Designing a nanobody against a plant C2 domain-containing protein

Our target is a C2 domain-containing protein from the Brassiceae, and the sequence here may be just one domain of it. The site spans several strands, nearby loops and a short helical stretch, and mixes aromatic side chains with polar and charged ones.

The target: MDAEGKAEGKRVQEAASTELVVDIYQGFTIDERDLTQPSKDPGYYRVLVWIDGKDVHGTKVVKSFVGFHQFNERLVIDLHSFDYKYIYIELQRGACFKDPGTSNGTVVMGRAKIRLPPWNSCNKFAFKANLIGLNSDPCVVAKGYLNVSMYLHRYRA

The starting nanobody: EVQLLESGGGEVQPGGSLRLSCAASGFTLSNYMMSWYRQAPGKQREWVSVILPDGNTFYAESVKGRFTISRDNAKNTLYLQMSSLRAEDTAVYYCAKLDVNLNEKKQGLKVYWGQGTLVTVKP

Predicted starting complex, target first:
Amino acid sequence: MDAEGKAEGKRVQEAASTELVVDIYQGFTIDERDLTQPSKDPGYYRVLVWIDGKDVHGTKVVKSFVGFHQFNERLVIDLHSFDYKYIYIELQRGACFKDPGTSNGTVVMGRAKIRLPPWNSCNKFAFKANLIGLNSDPCVVAKGYLNVSMYLHRYRA
Amino acid sequence: EVQLLESGGGEVQPGGSLRLSCAASGFTLSNYMMSWYRQAPGKQREWVSVILPDGNTFYAESVKGRFTISRDNAKNTLYLQMSSLRAEDTAVYYCAKLDVNLNEKKQGLKVYWGQGTLVTVKP
Repeated sequence: MDAEGKAEGKRVQEAASTELVVDIYQGFTIDERDLTQPSKDPGYYRVLVWIDGKDVHGTKVVKSFVGFHQFNERLVIDLHSFDYKYIYIELQRGACFKDPGTSNGTVVMGRAKIRLPPWNSCNKFAFKANLIGLNSDPCVVAKGYLNVSMYLHRYRA
Repeated sequence: EVQLLESGGGEVQPGGSLRLSCAASGFTLSNYMMSWYRQAPGKQREWVSVILPDGNTFYAESVKGRFTISRDNAKNTLYLQMSSLRAEDTAVYYCAKLDVNLNEKKQGLKVYWGQGTLVTVKP
């Protein structure tokens, strides 16, 4: 093994960047407003994902009926450490694209906590992320799901 | 033409069980969100349960643990298994197809209703 080439290869591999590629497909949330009155107005939704809370990524806002969502969007998250274990996913409902000036237009519909792929994996993992939340009696309840895939991507900058 | 025909309603004692059926024609049932609703006398129609194309199911809190929605794709039929029935479950039950159109130019929802089947829980 070439020691100089090995040291160069190790330095390049250690300098290589790792990204988490997350595809958010479709999902469903229980929205009693829409389900009770299925012919009523649509809702507006987006998905936020993060690993450490300082780097939050979001999908575009989608228009959905009866709580059925189609995001079909890829998010790419830089991984700065090997210590990460989980990705956090939050589905929000907001006012239409023109929120009339209150932060109160955003409601958390549900959250998921998902284990990251193994660091040595190049495989794509597709799964249903179950969304949970709280009702008015601080009980954890199932709120729906998102169809998600993710994989680790390593590259040289 | 979309058609939904409910059956299986009837009279039952409290604590009893019934199985409702909804025979669908004019579309493949497993491709759509399918739902049960109910309307008690003098009340607004309320949502009971939904099954999604991928087979996931959800229930209103008032029926959770007592009712089970299911489907038989070969018979193109939706079911609602009801158990532990109570007087407040007395209602006309409706099958619904929730047809969500997500075409970028014409997004919308069209709801197709069955004619309903009466469930009466006697005191």

Residues are numbered sequentially along each chain, not by an antibody scheme. Every structure and every verdict on binding here comes from computation, not experiment.

At the start, the nanobody's CDR2 lies against target Phe28 and Tyr145, CDR3 reaches target Phe65 and Phe68, and the framework covers target Leu35 and Pro38. Each step mutates the best design so far, the incumbent, and is judged against it.

1. We begin with M33G/V100K, and predicted affinity falls sharply. Met33 in CDR1 had rested on target Phe28, Val66 and Phe68, and Val100 in CDR3 on target Phe65. The variant cannot be placed reliably. Stripping one hydrophobic side chain and charging another probably suits this greasy patch poorly, though we cannot divide the blame.

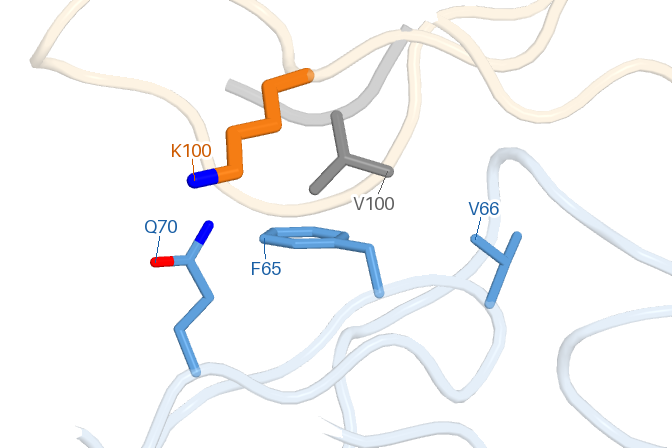
V100K laid onto the earlier pose near target Phe65, Val66 and Gln70, with the old side chain gray, the new one orange and target residues blue. The close-ups each come from a single predicted structure, whose polar contacts are dashed; some don't hold up in repeat predictions, and the text doesn't count them.

2. With L109T in CDR3, predicted affinity holds about level. Leucine touches target Pro38, Phe65 and Val66; threonine keeps only the proline, but hydrogen-bonds to its backbone. The new bond may offset the lost packing. We keep leucine.

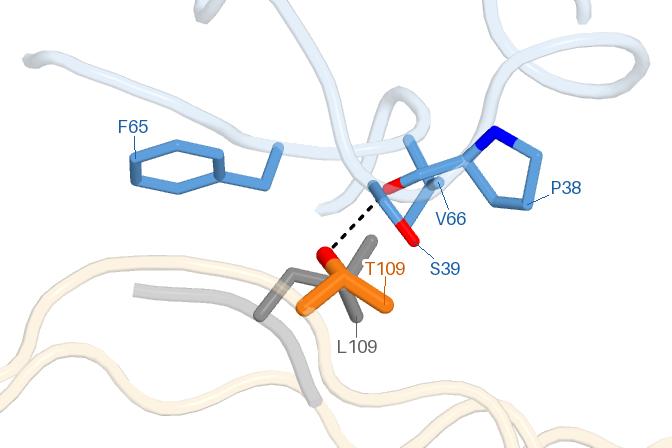
L109T beside target Pro38, Ser39, Phe65 and Val66.

3. Next comes N56Y in CDR2, which leaves predicted affinity essentially unchanged. Both side chains lie against target Lys128 and Tyr145, but tyrosine gives up the hydrogen bond to the lysine. There seems to be room for a ring here, with no net benefit, so asparagine stays.

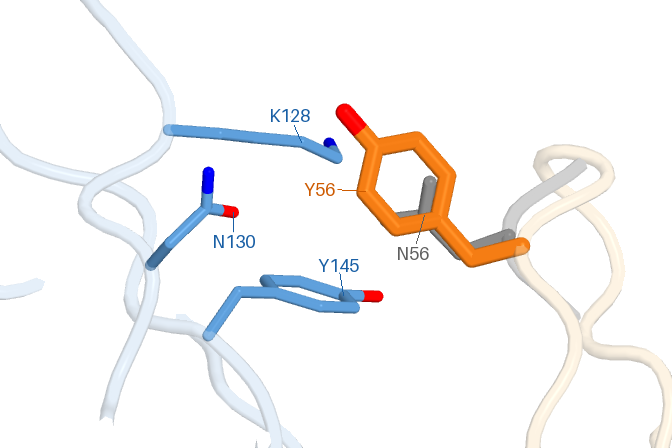
N56Y with target Lys128, Asn130 and Tyr145.

4. L98F changes CDR3, and predicted affinity rises. Leucine only grazes target Val66, whereas phenylalanine settles against both that valine and target Pro38, plausibly filling a hydrophobic gap. Elsewhere, binder Pro53 meets target Phe68 and binder Asp54 gains a hydrogen bond to target Asn147, although a few other contacts go. This becomes the incumbent.

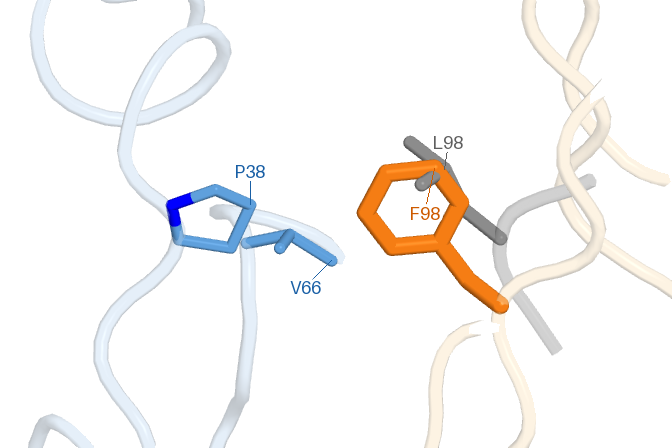
L98F next to target Pro38 and Val66.

5. Now take V100I/G108R, both in CDR3: predicted affinity rises. Isoleucine, one carbon larger than valine, keeps target Phe65 and also reaches target Phe68. Binder position 108 hardly brushes target Phe65 as either glycine or arginine. The contacts point toward the isoleucine, but neither mutation is tested alone, and both are carried forward.

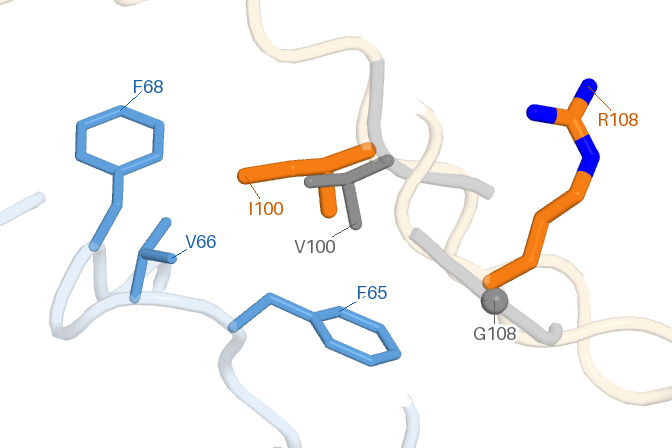
V100I/G108R with target Phe65, Val66 and Phe68.

6. On making N56D, we see predicted affinity fall. The hydrogen bond to target Lys128 becomes a salt bridge, and another forms to target Tyr145, while binder Asp54 loses its packing on that tyrosine. These contacts do not readily explain the drop. One possibility is that a second negative charge so near binder Asp54 is costly.

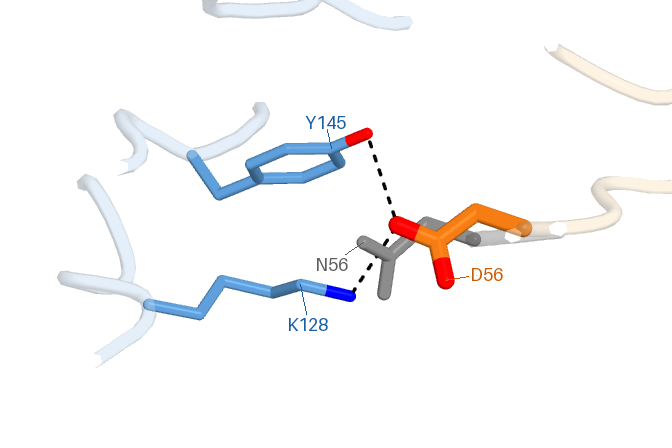
N56D beside target Lys128 and Tyr145.

7. The mutation I100Y makes predicted affinity fall. Isoleucine spans target Phe65 and Phe68, but tyrosine engages only the first, and binder Gln107 loses its hold on target Lys63. The ring may be too bulky to fit without disturbing CDR3.

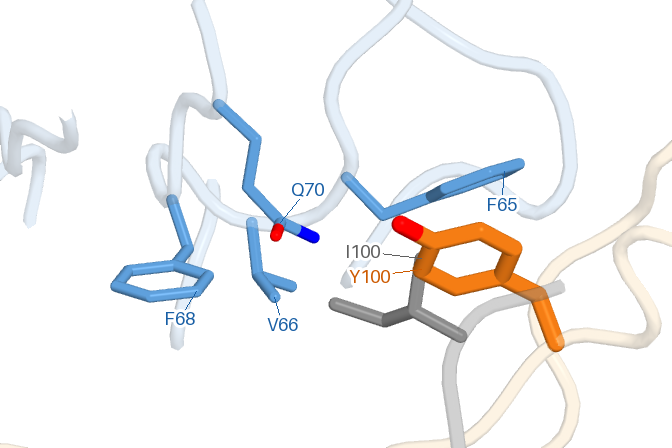
I100Y among target Phe65, Val66, Phe68 and Gln70.

8. F58Y adds a hydroxyl in CDR2, and predicted affinity falls. The ring stays on target Phe28 and Tyr145 but trades target Ile30 for Gly144, while binder Leu52 leaves target Phe68. Perhaps the polar tip nudges the ring out of a better hydrophobic seat.

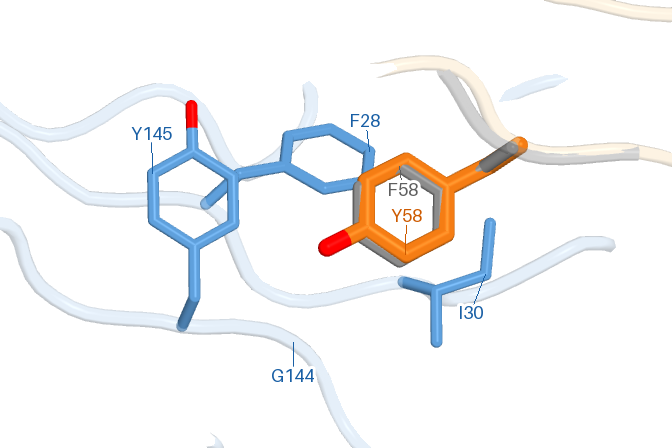
F58Y with target Phe28, Ile30, Gly144 and Tyr145.

9. For L52E/D54N, also in CDR2, predicted affinity falls steeply, and no trustworthy pose emerges. In the incumbent, Leu52 lies on target Phe28 and Phe68, and Asp54 hydrogen-bonds to target Tyr145 and Asn147. A carboxylate against two phenyl rings is probably unwelcome, and the amide could alter those bonds, but the two effects are not separated.

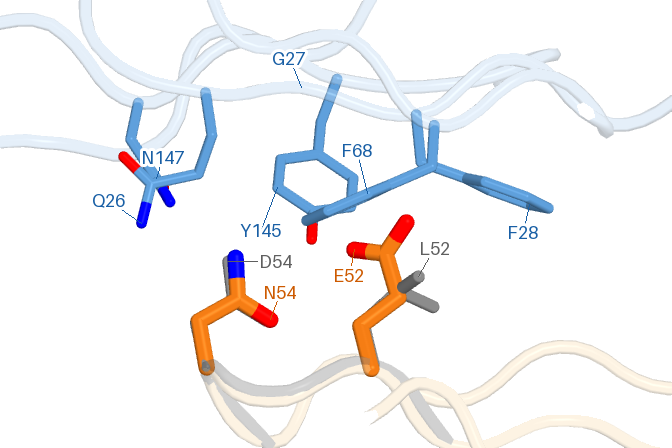
L52E/D54N laid onto the earlier pose, near target Phe28, Phe68, Tyr145 and Asn147.

10. Back in CDR3, F98M brings a large fall in predicted affinity. The incumbent's phenylalanine rests on target Val66; methionine touches target Pro38 instead. Binder Leu52 and Pro53 also come away from target Phe68. A rigid ring may brace the wider interface better than flexible methionine or the original leucine does.

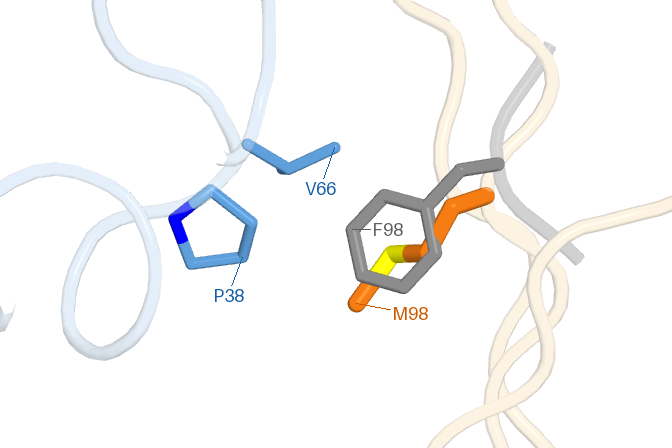
F98M beside target Pro38 and Val66.

11. What about L102F? Predicted affinity falls. This CDR3 leucine sits against target Lys63 and Phe65, whereas phenylalanine turns to target Phe68 and Gln70. Binder Gln107 also loses its hydrogen bond to the lysine. The new contacts apparently fail to repay those given up.

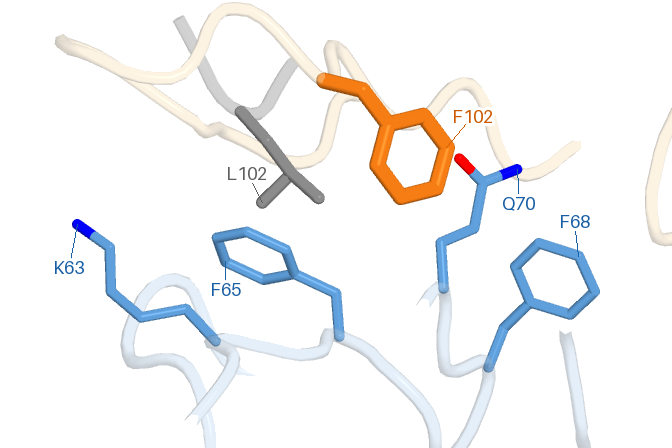
L102F with target Lys63, Phe65, Phe68 and Gln70.

12. Under D54S/I100L, predicted affinity falls a long way. Serine scarcely reaches target Tyr145, and the aspartate's hydrogen bonds to that residue and to target Asn147 vanish. Leucine keeps isoleucine's partners, target Phe65 and Phe68, yet binder Leu52 and Pro53 lose the latter. This step alone cannot tell us which mutation matters more.

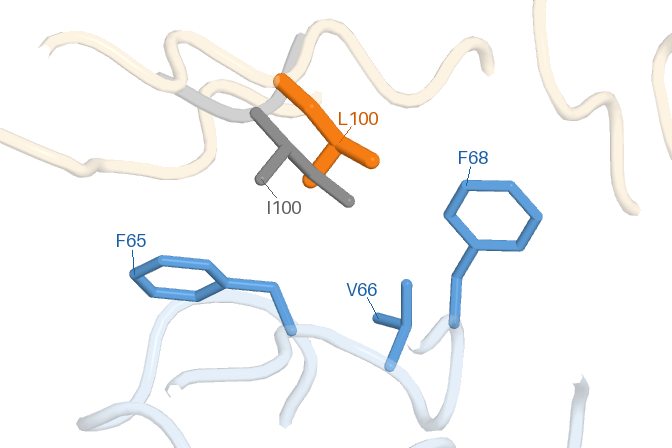
I100L near target Phe65, Val66 and Phe68.

13. We turn to Q107Y in CDR3, and predicted affinity stays much the same. Glutamine both touches target Lys63 and hydrogen-bonds to it. Tyrosine keeps the touch, drops the bond and adds target Phe65, seemingly an even trade. The incumbent stands.

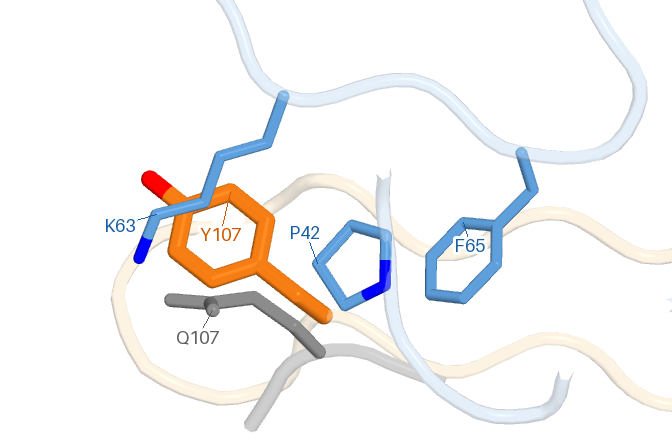
Q107Y beside target Pro42, Lys63 and Phe65.

14. At the same position, Q107D makes predicted affinity rise. Aspartate replaces the hydrogen bond to target Lys63 with a salt bridge and also nestles against target Pro42 and Phe65. Since tyrosine reaches that phenylalanine without benefit, the charge pairing is the likelier cause. This variant takes over as incumbent.

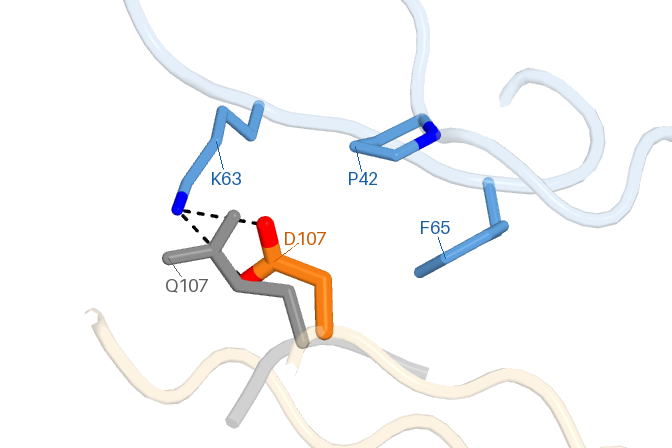
Q107D beside target Pro42, Lys63 and Phe65.

15. With N56W/L102Q, predicted affinity falls heavily. Tryptophan lies on target Lys128 and Tyr145 without asparagine's hydrogen bond. Glutamine finds no lasting partner where leucine had covered target Lys63 and Phe65, and binder Asp107 loses packing too. Binder Arg108 gains a salt bridge to target Asp41, evidently not enough. Either mutation, or both, could be responsible.

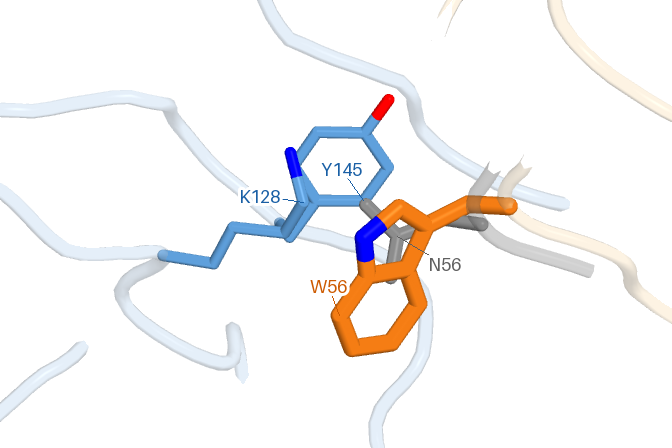
N56W with target Lys128 and Tyr145.

16. Here I100L comes by itself, and predicted affinity falls sharply. Both isomers touch target Phe65 and Phe68, but with leucine, binder Leu52 and Pro53 again lose target Phe68, and binder Trp47 loses a backbone hydrogen bond to target Thr36. Branching close to the backbone, as in isoleucine, may let the surrounding residues seat properly. This mutation could therefore account for the fall in step 12, leaving the cost of D54S unknown.

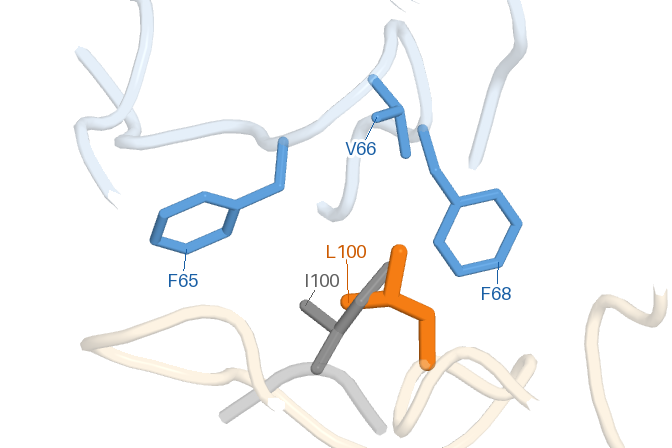
I100L with the old binder laid onto the new pose, near target Phe65, Val66 and Phe68.

The best design overall is the one from step 14. It carries L98F/V100I/Q107D/G108R, its interface is modelled with confidence, and its predicted affinity is far above that of the start.

Its sequence: EVQLLESGGGEVQPGGSLRLSCAASGFTLSNYMMSWYRQAPGKQREWVSVILPDGNTFYAESVKGRFTISRDNAKNTLYLQMSSLRAEDTAVYYCAKFDINLNEKKDRLKVYWGQGTLVTVKP

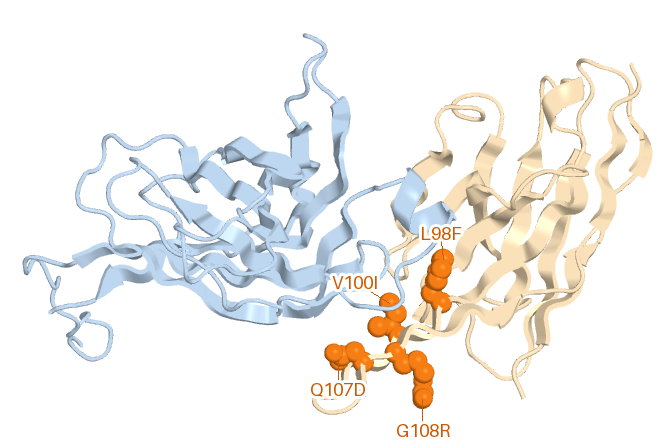
The whole final complex, with the target pale blue, the binder pale orange and side chains that differ from the start as orange spheres.

So what does this target want from a binder? The predictions favor closely fitted hydrophobic side chains in CDR3: phenylalanine at 98 against target Val66, isoleucine at 100 across target Phe65 and Phe68, and leucine at 102 beside target Lys63. That lysine is best met by a negative charge, aspartate at binder position 107.

In CDR2, they favor phenylalanine at 58 over target Phe28 and Ile30. The best design also keeps Leu52 on the aromatic patch and Asp54 bonded to target Tyr145 and Asn147, though neither is tested alone. There is some latitude at binder positions 56, which tolerates tyrosine, and 109, which tolerates threonine.

On the binder, the predictions argue against methionine at 98, leucine or tyrosine at 100, phenylalanine at 102, a hydroxyl on the ring at 58, aspartate at 56, and probably charge at 52 or 100. On this surface, the shape of a hydrophobic side chain appears to matter as much as its chemistry.